# Side-chain requirements of a minibinder for an Opitutae response regulatory domain

The target was a response regulatory domain-containing protein from Opitutae, and the sequence used may represent a single domain of it.

Target sequence: MSSTRPKYESLAPCHLLVCEDNEDNLFLIQTLARSYGCTTTSAHNGQQAIDYCQETHYDAILMDLAMPRVSGLEASKLIRSSDNPNQKTPIIAVTAEVCSLAQSASVSFGINAYISKPVDPVLLHQTIQKLVK

Starting minibinder, 76 residues: SEEEDERLKREFIREFREGMRDVRLNPSFSRRRKRRIRRRILYYFKAMFRYAVDDEEIIREAEEEFEEIYREALRQ

Predicted complex (target, then binder):
């Protein structure tokens, strides 16, 4: 019989860009990311996310799709299409609604995974681990 | 192992305390928002610890400590 292995692994070092305009959600995600062993940078809208991605490489991007002005889908597309250090960085979409239409559009926008709101903390950890490792 | 589970418990408790402190120190949050956010953080940490650790006794101990820290935070 093989020994049991822990399912949980710390993701340290791992630096995430978290793109979320709702301050409550941002605090929750930042606190949760810390429990994974991650550090975070916060973008409050899509334009800010694009600007940060041009300046700094992130290990993964958590992208709220429903941000005002520049949507998360638009930001994701621009990050993928422009020359920047995050052209290939995993993008995890966070959305209030997970439907087949939104998922089918994800490939054309360069989104690597979807997580529905409210965020399942275990699913988020597993998704980041899979994409970053 | 029991030794690794105890280490994880200490780490999770440290991060939970820091999360409660960060909520307390945020000047933008009303009292009602702080209470709501703290309750969600409590739920998240319980879920993550049950995912990370198999030992039911250690899980119960950690959940009791999370609850105690949460109650202390509400008094502030």
């Amino acid at each position: 019989m093989s020994s049991t292995r822990p399912k949980y692994e710390s993701l340290a070092p791992c630096h995430l860009l978290v793109c979320e305009d709702n301050e409550d959600n941002l605090f929750l995600i930042q606190t949760l990311a810390r429990s994974y062993g991650c550090t975070t940078t916060s973008a409050h809208n899509g334009q800010q996310a694009i600007d940060y991605c041009q300046e700094t490489h992130y290990d993964a991007i958590l992208m709220d799709l429903a941000m005002p002005r520049v949507s998360g889908l638009e930001a994701s597309k621009l990050i993928r299409s422009s020359d920047n250090p995050n052209q290939k960085t995993p993008i995890i979409a966070v959305t209030a609604e997970v439907c087949s239409l939104a998922q089918s559009a994800s490939v054309s926008f360069g989104i690597n995974a979807y997580i529905s709101k409210p965020v399942d903390p275990v699913l988020l950890h597993q998704t980041i681990q899979k994409l970053v490792k | 192992s029991e030794e690794e589970d105890e280490r994880l418990k200490r780490e999770f408790i440290r991060e939970f305390r820091e999360g409660m402190r960060d909520v307390r120190l945020n000047p933008s949050f009303s009292r009602r928002r702080k209470r709501r956010i703290r309750r969600r953080i409590l739920y998240y940490f319980k879920a993550m610890f049950r995912y990370a650790v198999d030992d039911e006794e250690i899980i119960r101990e950690a959940e009791e400590e999370f609850e105690e820290i949460y109650r202390e935070a509400l008094r502030q």

The site comprised a helical stretch of the target from E23 to Y36, a second from P121 to Q126, and neighbouring loops, including the one bearing K7 and Y8. The binder met it with two helices and their connecting loop. All structures and binding changes described here were computed rather than measured in the laboratory. Each mutant of the binder was made from, and compared with, the best design so far, termed the incumbent.

## The F27 patch and the Y8 and R34 edges

Binding-wise, the F29W+I37M mutant was predicted to be improved, and it became the incumbent. In the binder's loop, W29 kept phenylalanine's packing against target E23 and F27 and added a hydrogen bond to E23, which an indole NH can donate. On helix 2, flexible M37 reached target F27 as well as D24 and L28. Either mutation could have supplied the gain.

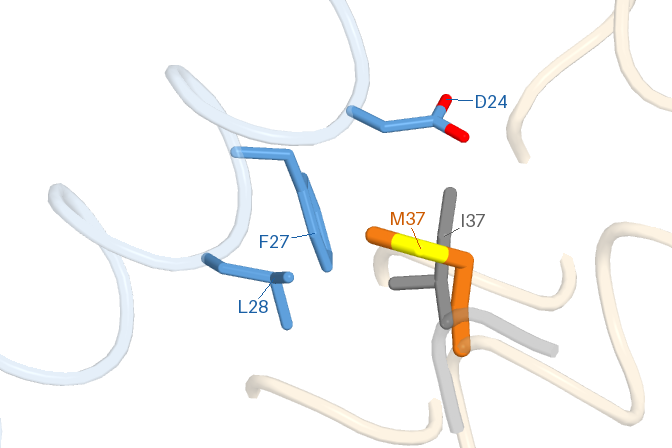
I37M beside target D24, F27 and L28, with the old side chain gray, the new one orange and target residues blue. Dashes in these pictures mark polar contacts in a single prediction; the text goes by what most predictions agree on, which may be fewer bonds.

Mutant F12L+W29F+M37L was predicted to be affinity-lowering and was set aside. On helix 1, L12 only grazed target Y8, against which phenylalanine had packed, and F29 lost both interactions with target E23. L37 kept all of methionine's partners, making the other two mutations the likelier causes.

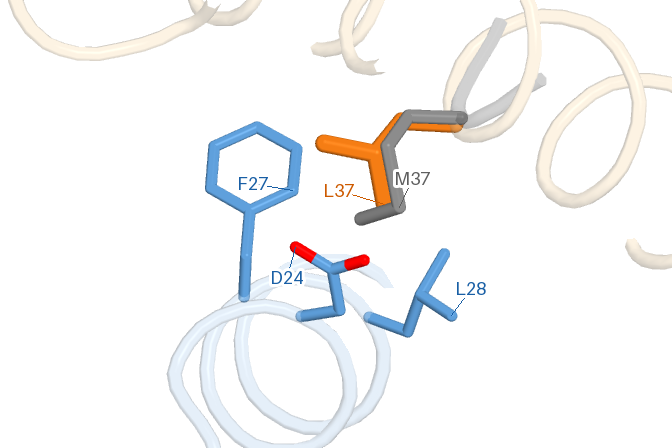
M37L with target D24, F27 and L28.

Modelled binding after F12T+R40M+Y51H was far worse than that of the incumbent. No reliable complex emerged, so the new contacts were unknown. Binder F12 had rested on target Y8, R40 on L28, and Y51 on Y8, V122, H125 and Q126. Shrinking two aromatic residues around Y8 may have undermined that end of the interface.

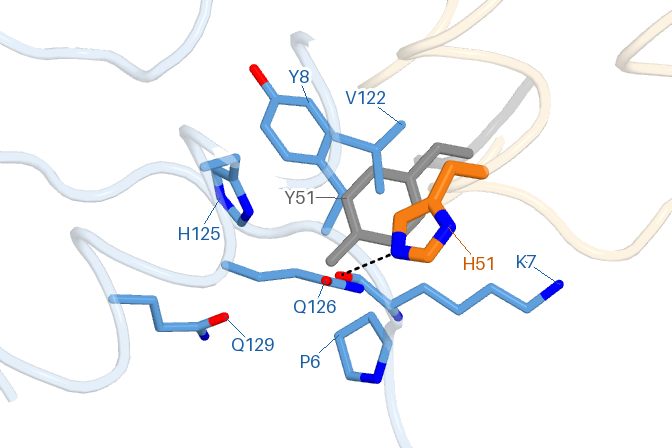
Y51H with target residues including Y8, V122, H125 and Q126.

In binding terms, the E15V mutant was predicted to be improved and took over as incumbent. Valine gave up a salt bridge from helix 1 to target R34, but packed against both R34 and S35. Further away, binder Y44 and Y51 gained hydrogen bonds to the target's V119 backbone and Q126, respectively. A compact nonpolar group apparently seated this helix better than the charged one had.

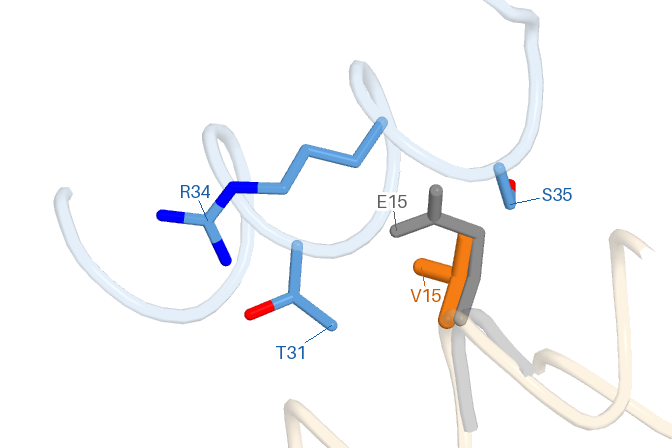
E15V with target T31, R34 and S35.

Mutant F12Y+D22E was computed to be affinity-preserving and was not adopted. Binder Y12 exchanged packing on target Y8 for hydrogen bonds to Y8 and the S35 backbone, and packed against S35. E22, like aspartate, lay against target F27 and paired with R34. The added bonds brought no evident net benefit, perhaps because burying a hydroxyl costs it its water partners.

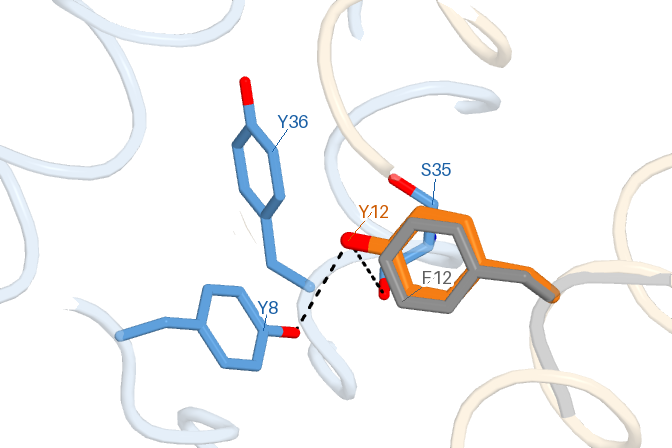
F12Y with target Y8, S35 and Y36.

## Helix 2 and the connecting loop

Predicted binding after Y51V was far worse than the incumbent's, which remained in place. The binder's tyrosine had spanned target K7, Y8, V122 and Q126, hydrogen-bonding to the last. Valine reached only V122, and binder M48 also lost target P121. As a lone mutation, this pointed directly to the value of tyrosine's reach.

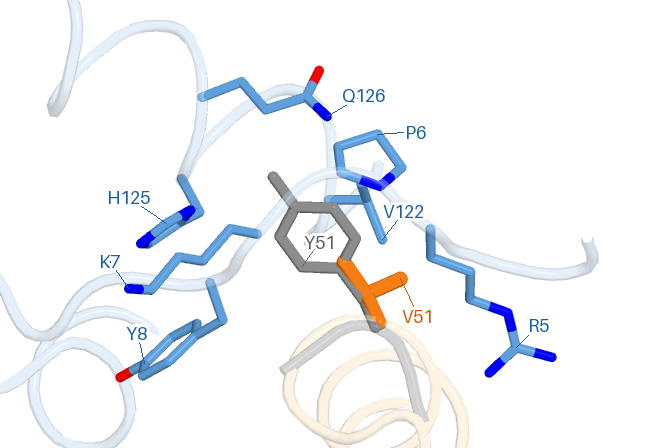
Y51V with target residues including K7, Y8, V122 and Q126.

Binding-wise, the V23I+N26K+Y44E mutant was predicted to be improved, and all three mutations were carried forward. Binder I23 stayed against target F27. In the loop, N26 had scarcely met target E23, whereas K26 formed a salt bridge with it and packed on F27, using both its charge and its carbon chain. E44 kept only target P121, surrendering tyrosine's packing on L28 and L32 and its hydrogen bond to the V119 backbone. The lysine offered the clearest explanation, although it was never tested alone.

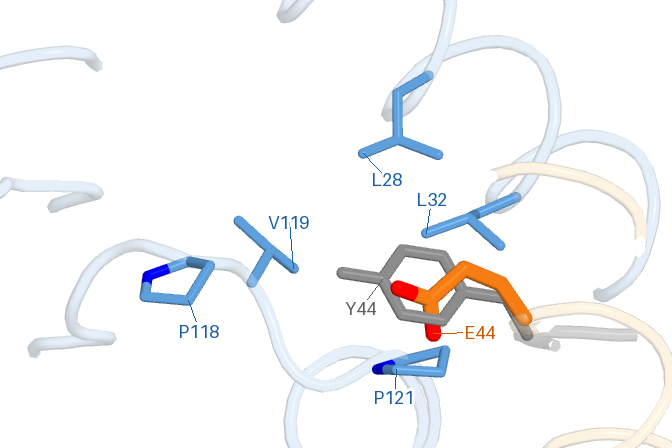
Y44E with target L28, L32, P118, V119 and P121.

Mutant M37Y+F45T was predicted to be strongly affinity-lowering and was dropped, having yielded no dependable binding arrangement. Binder M37 had lain against target D24 and F27, and F45 against T31 and S35. A rigid ring might have crowded the first patch, while threonine might have left the second uncovered.

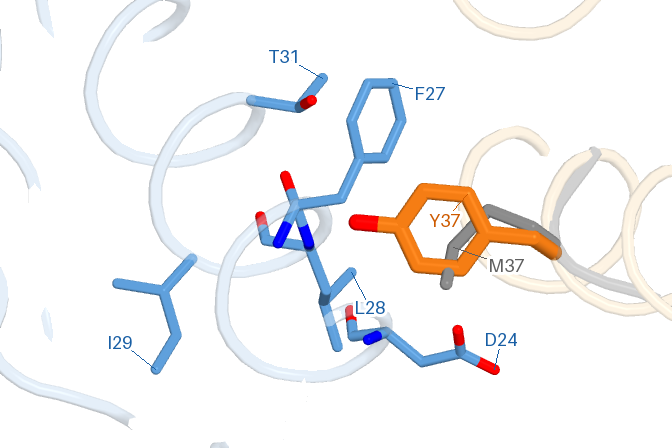
M37Y laid onto the earlier design's pose, with target residues including D24, F27 and L28.

Modelled binding after R40Q+I41V+M48L was on par with that of the incumbent, which was retained. On helix 2, Q40 still packed on target L28, but V41 merely brushed F27, L28 and T31, where isoleucine had packed. L48 kept target Y8, Y36, P121 and V122, losing only H125. Binder R36 gained a salt bridge to target D24 while E18 lost one to R34, so small changes may have cancelled.

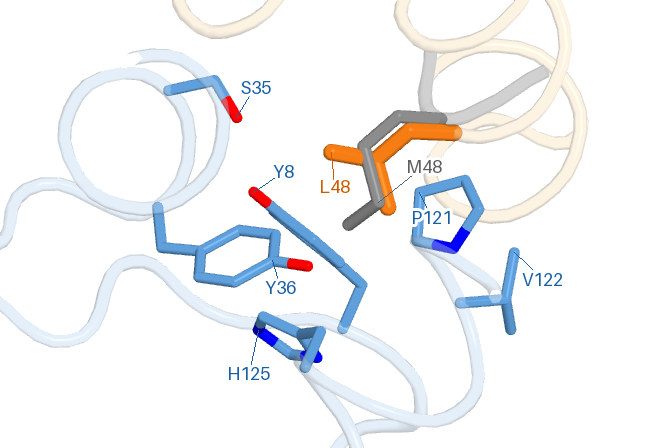
M48L with target residues including Y8, Y36, P121, V122 and H125.

In binding terms, the E18L+E44D+A47D mutant was predicted to be impaired and was not kept. Leucine removed the salt bridge from binder E18 to target R34. D44 added target L32 to its P121 contact, and D47, like alanine, hardly reached V122. The lost ion pair may have contributed, as may two aspartates, which form helices poorly, beside a nonpolar surface.

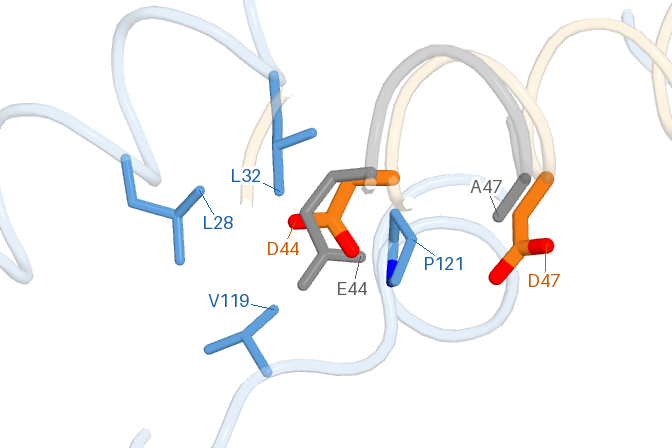
E44D+A47D with target L28, L32, V119 and P121.

## The surfaces around Y8, P121 and T31

Mutant G19P+E44G+A52R was computed to be strongly affinity-lowering and was discarded. Binder P19 packed on target F27 and T31, more contact than glycine had made, while G44 largely lost P121. R52 still met target Y8, as alanine had, but binder L8 and F12 both left that ring. Proline and glycine tend to destabilize helices, and the long arginine may have disturbed the packing around Y8.

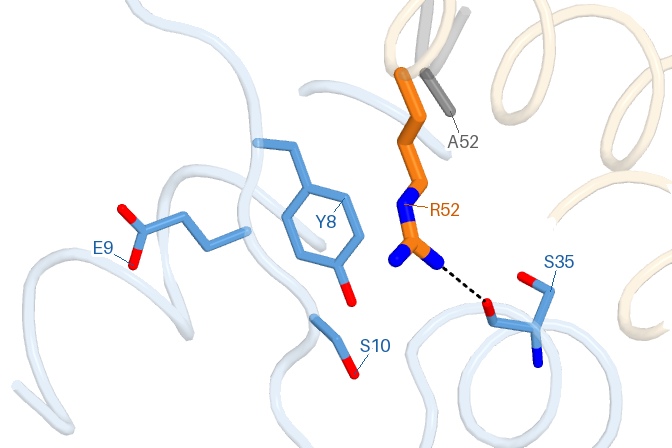
A52R with target Y8, E9, S10 and S35.

Predicted binding after M48Y was far worse than the incumbent's, and methionine stayed. Tyrosine retained target Y8, Y36, P121, V122 and H125 and even added a hydrogen bond to H125, while binder F12 lost target S35. These contacts did not explain so large a decline. Given that leucine had been tolerated, the pocket may suit an aliphatic chain better than a broad, rigid ring.

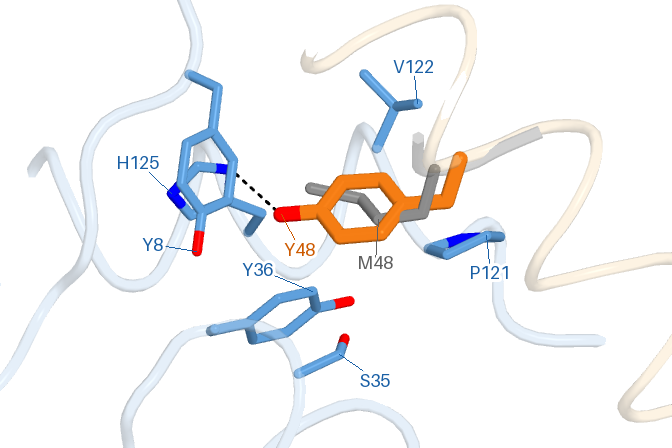
M48Y with target residues including Y8, Y36, P121, V122 and H125.

Binding-wise, the D22G+I41L mutant was predicted to be severely impaired and was rejected. No trustworthy complex was obtained. Glycine removed the binder side chain that had packed on target F27 and paired with R34, and may have loosened helix 1. Leucine branches differently from I41 and might have fitted poorly against target F27, L28 and T31.

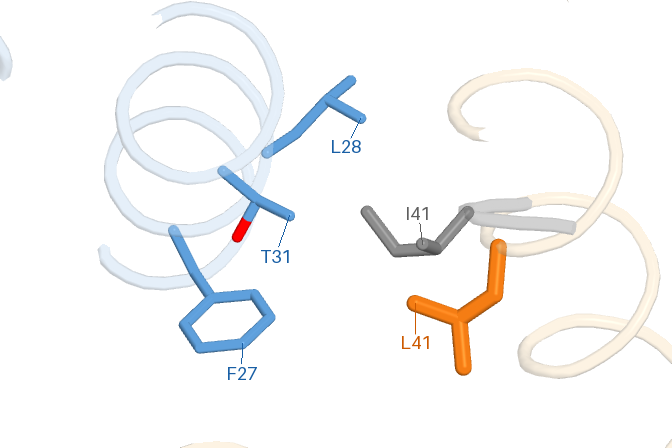
I41L laid onto the earlier design's pose, with target F27, L28 and T31.

Mutant M37F+E44Q+Y51W was predicted to be strongly affinity-lowering and was not pursued. Each new residue gained target neighbours: F37 added L28, Q44 added L32, and W51 added K7 and H125. However, binder W29 lost its packing and hydrogen bond with target E23, and F12 lost S35. The larger rings may have shifted the binder at the expense of established contacts.

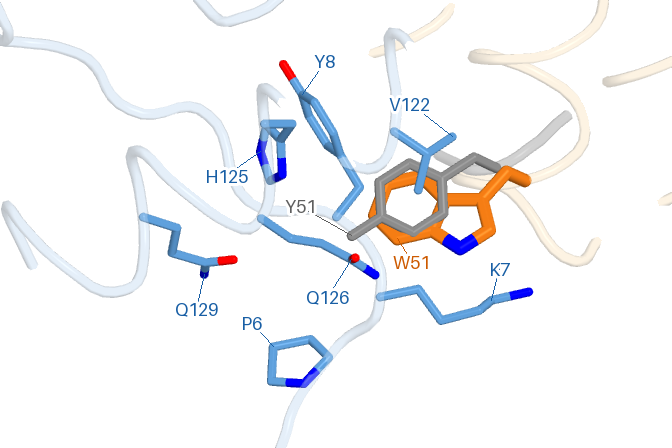
Y51W with target residues including K7, Y8, V122, H125 and Q126.

## The K7 rim and the faces of both helices

Modelled binding after D54E was on par with that of the incumbent, so aspartate remained. In the binder loop following helix 2, D54 had formed a salt bridge with target K7, which glutamate only skimmed. This peripheral ion pair seemed to contribute little.

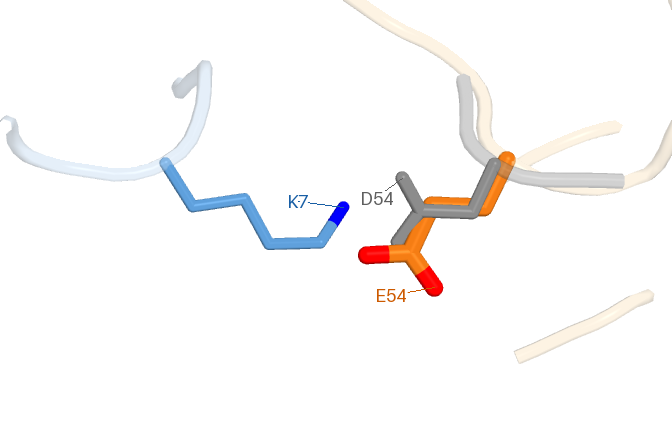
D54E with target K7.

In binding terms, the I41V mutant was predicted to be essentially unchanged, and the incumbent stood. Removing one carbon again reduced packing on target F27, L28 and T31 to glancing contact. Tight packing from this helix 2 position therefore appeared dispensable, at least with a similarly branched residue.

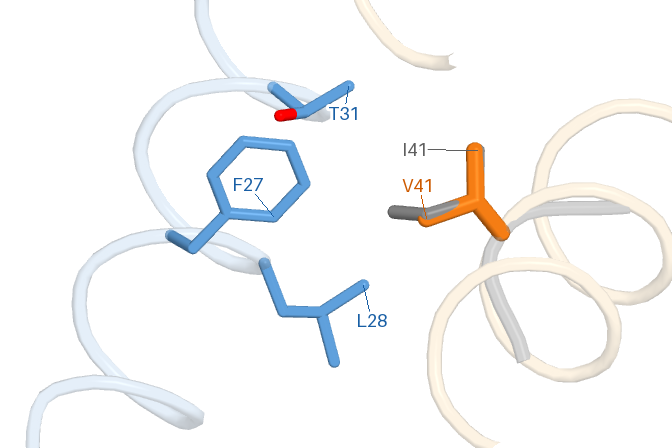
I41V with target F27, L28 and T31.

Mutant F12V+V15I was computed to be strongly affinity-lowering and was set aside. Binder I15 preserved valine's contacts with target R34 and S35, but V12 lost Y8 and S35 and found no stable partner. Binder M48 also lost target Y8, V122 and H125. The missing ring was the likelier cause, since every mutant with a smaller residue at position 12 had fared worse.

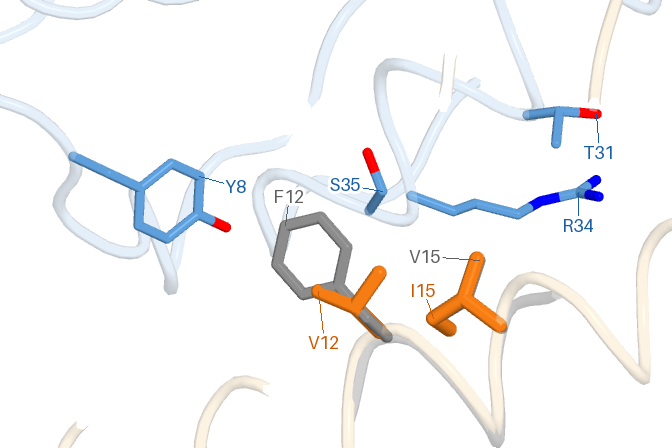
F12V+V15I with target Y8, T31, R34 and S35.

Predicted binding after L8M+Y51H was worse than that of the incumbent, which was kept. On helix 1, M8 packed against target Y8 as leucine had. H51 held target V122 but lost Y8 and Q126, suggesting that its smaller ring could not span this surface.

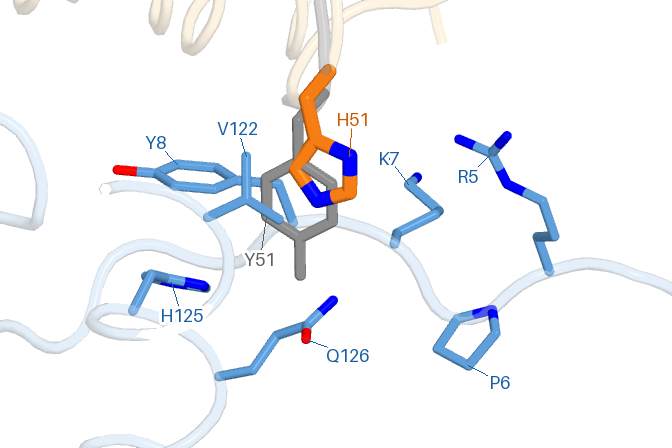
Y51H with target residues including Y8, V122, H125 and Q126.

## The assembled interface

The best design carried E15V+V23I+N26K+F29W+I37M+Y44E. It was predicted to bind far better than the starting minibinder, and its interface was modelled with confidence.

Final sequence: SEEEDERLKREFIRVFREGMRDIRLKPSWSRRRKRRMRRRILYEFKAMFRYAVDDEEIIREAEEEFEEIYREALRQ

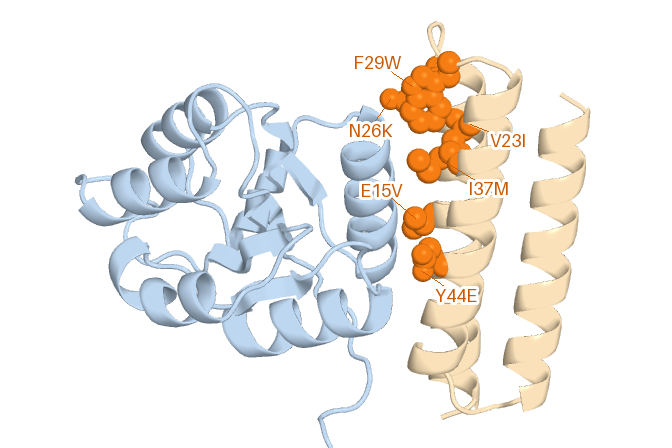
The final complex, with the target pale blue, the binder pale orange and side chains that differ from the start as orange spheres.

The predictions favored a well-fitted cluster around target Y8 and V122: phenylalanine or tyrosine at binder position 12, methionine or leucine at 48, and tyrosine at 51. Near target R34 and S35, they favored valine at 15 over glutamate. The evidence for 15, 48 and 51 included single mutations and was the firmest.

At target E23, D24 and F27, the favored designs combined nonpolar packing with a hydrogen-bond donor or positive charge, through binder K26, W29 and M37. They also retained acids at 18 and 22 facing target R34, F45 over T31 and S35, and E44 against P121, although none of these was tested individually. Binder position 41 tolerated valine, and the salt bridge to target K7 appeared optional.

The predictions argued against shrinking binder residues 12 or 51 and against tyrosine at 48. Less certainly, they disfavored aromatic rings at 37, tryptophan at 51, and new glycines or prolines within the helices. Additional contacts did not in themselves signal stronger predicted binding.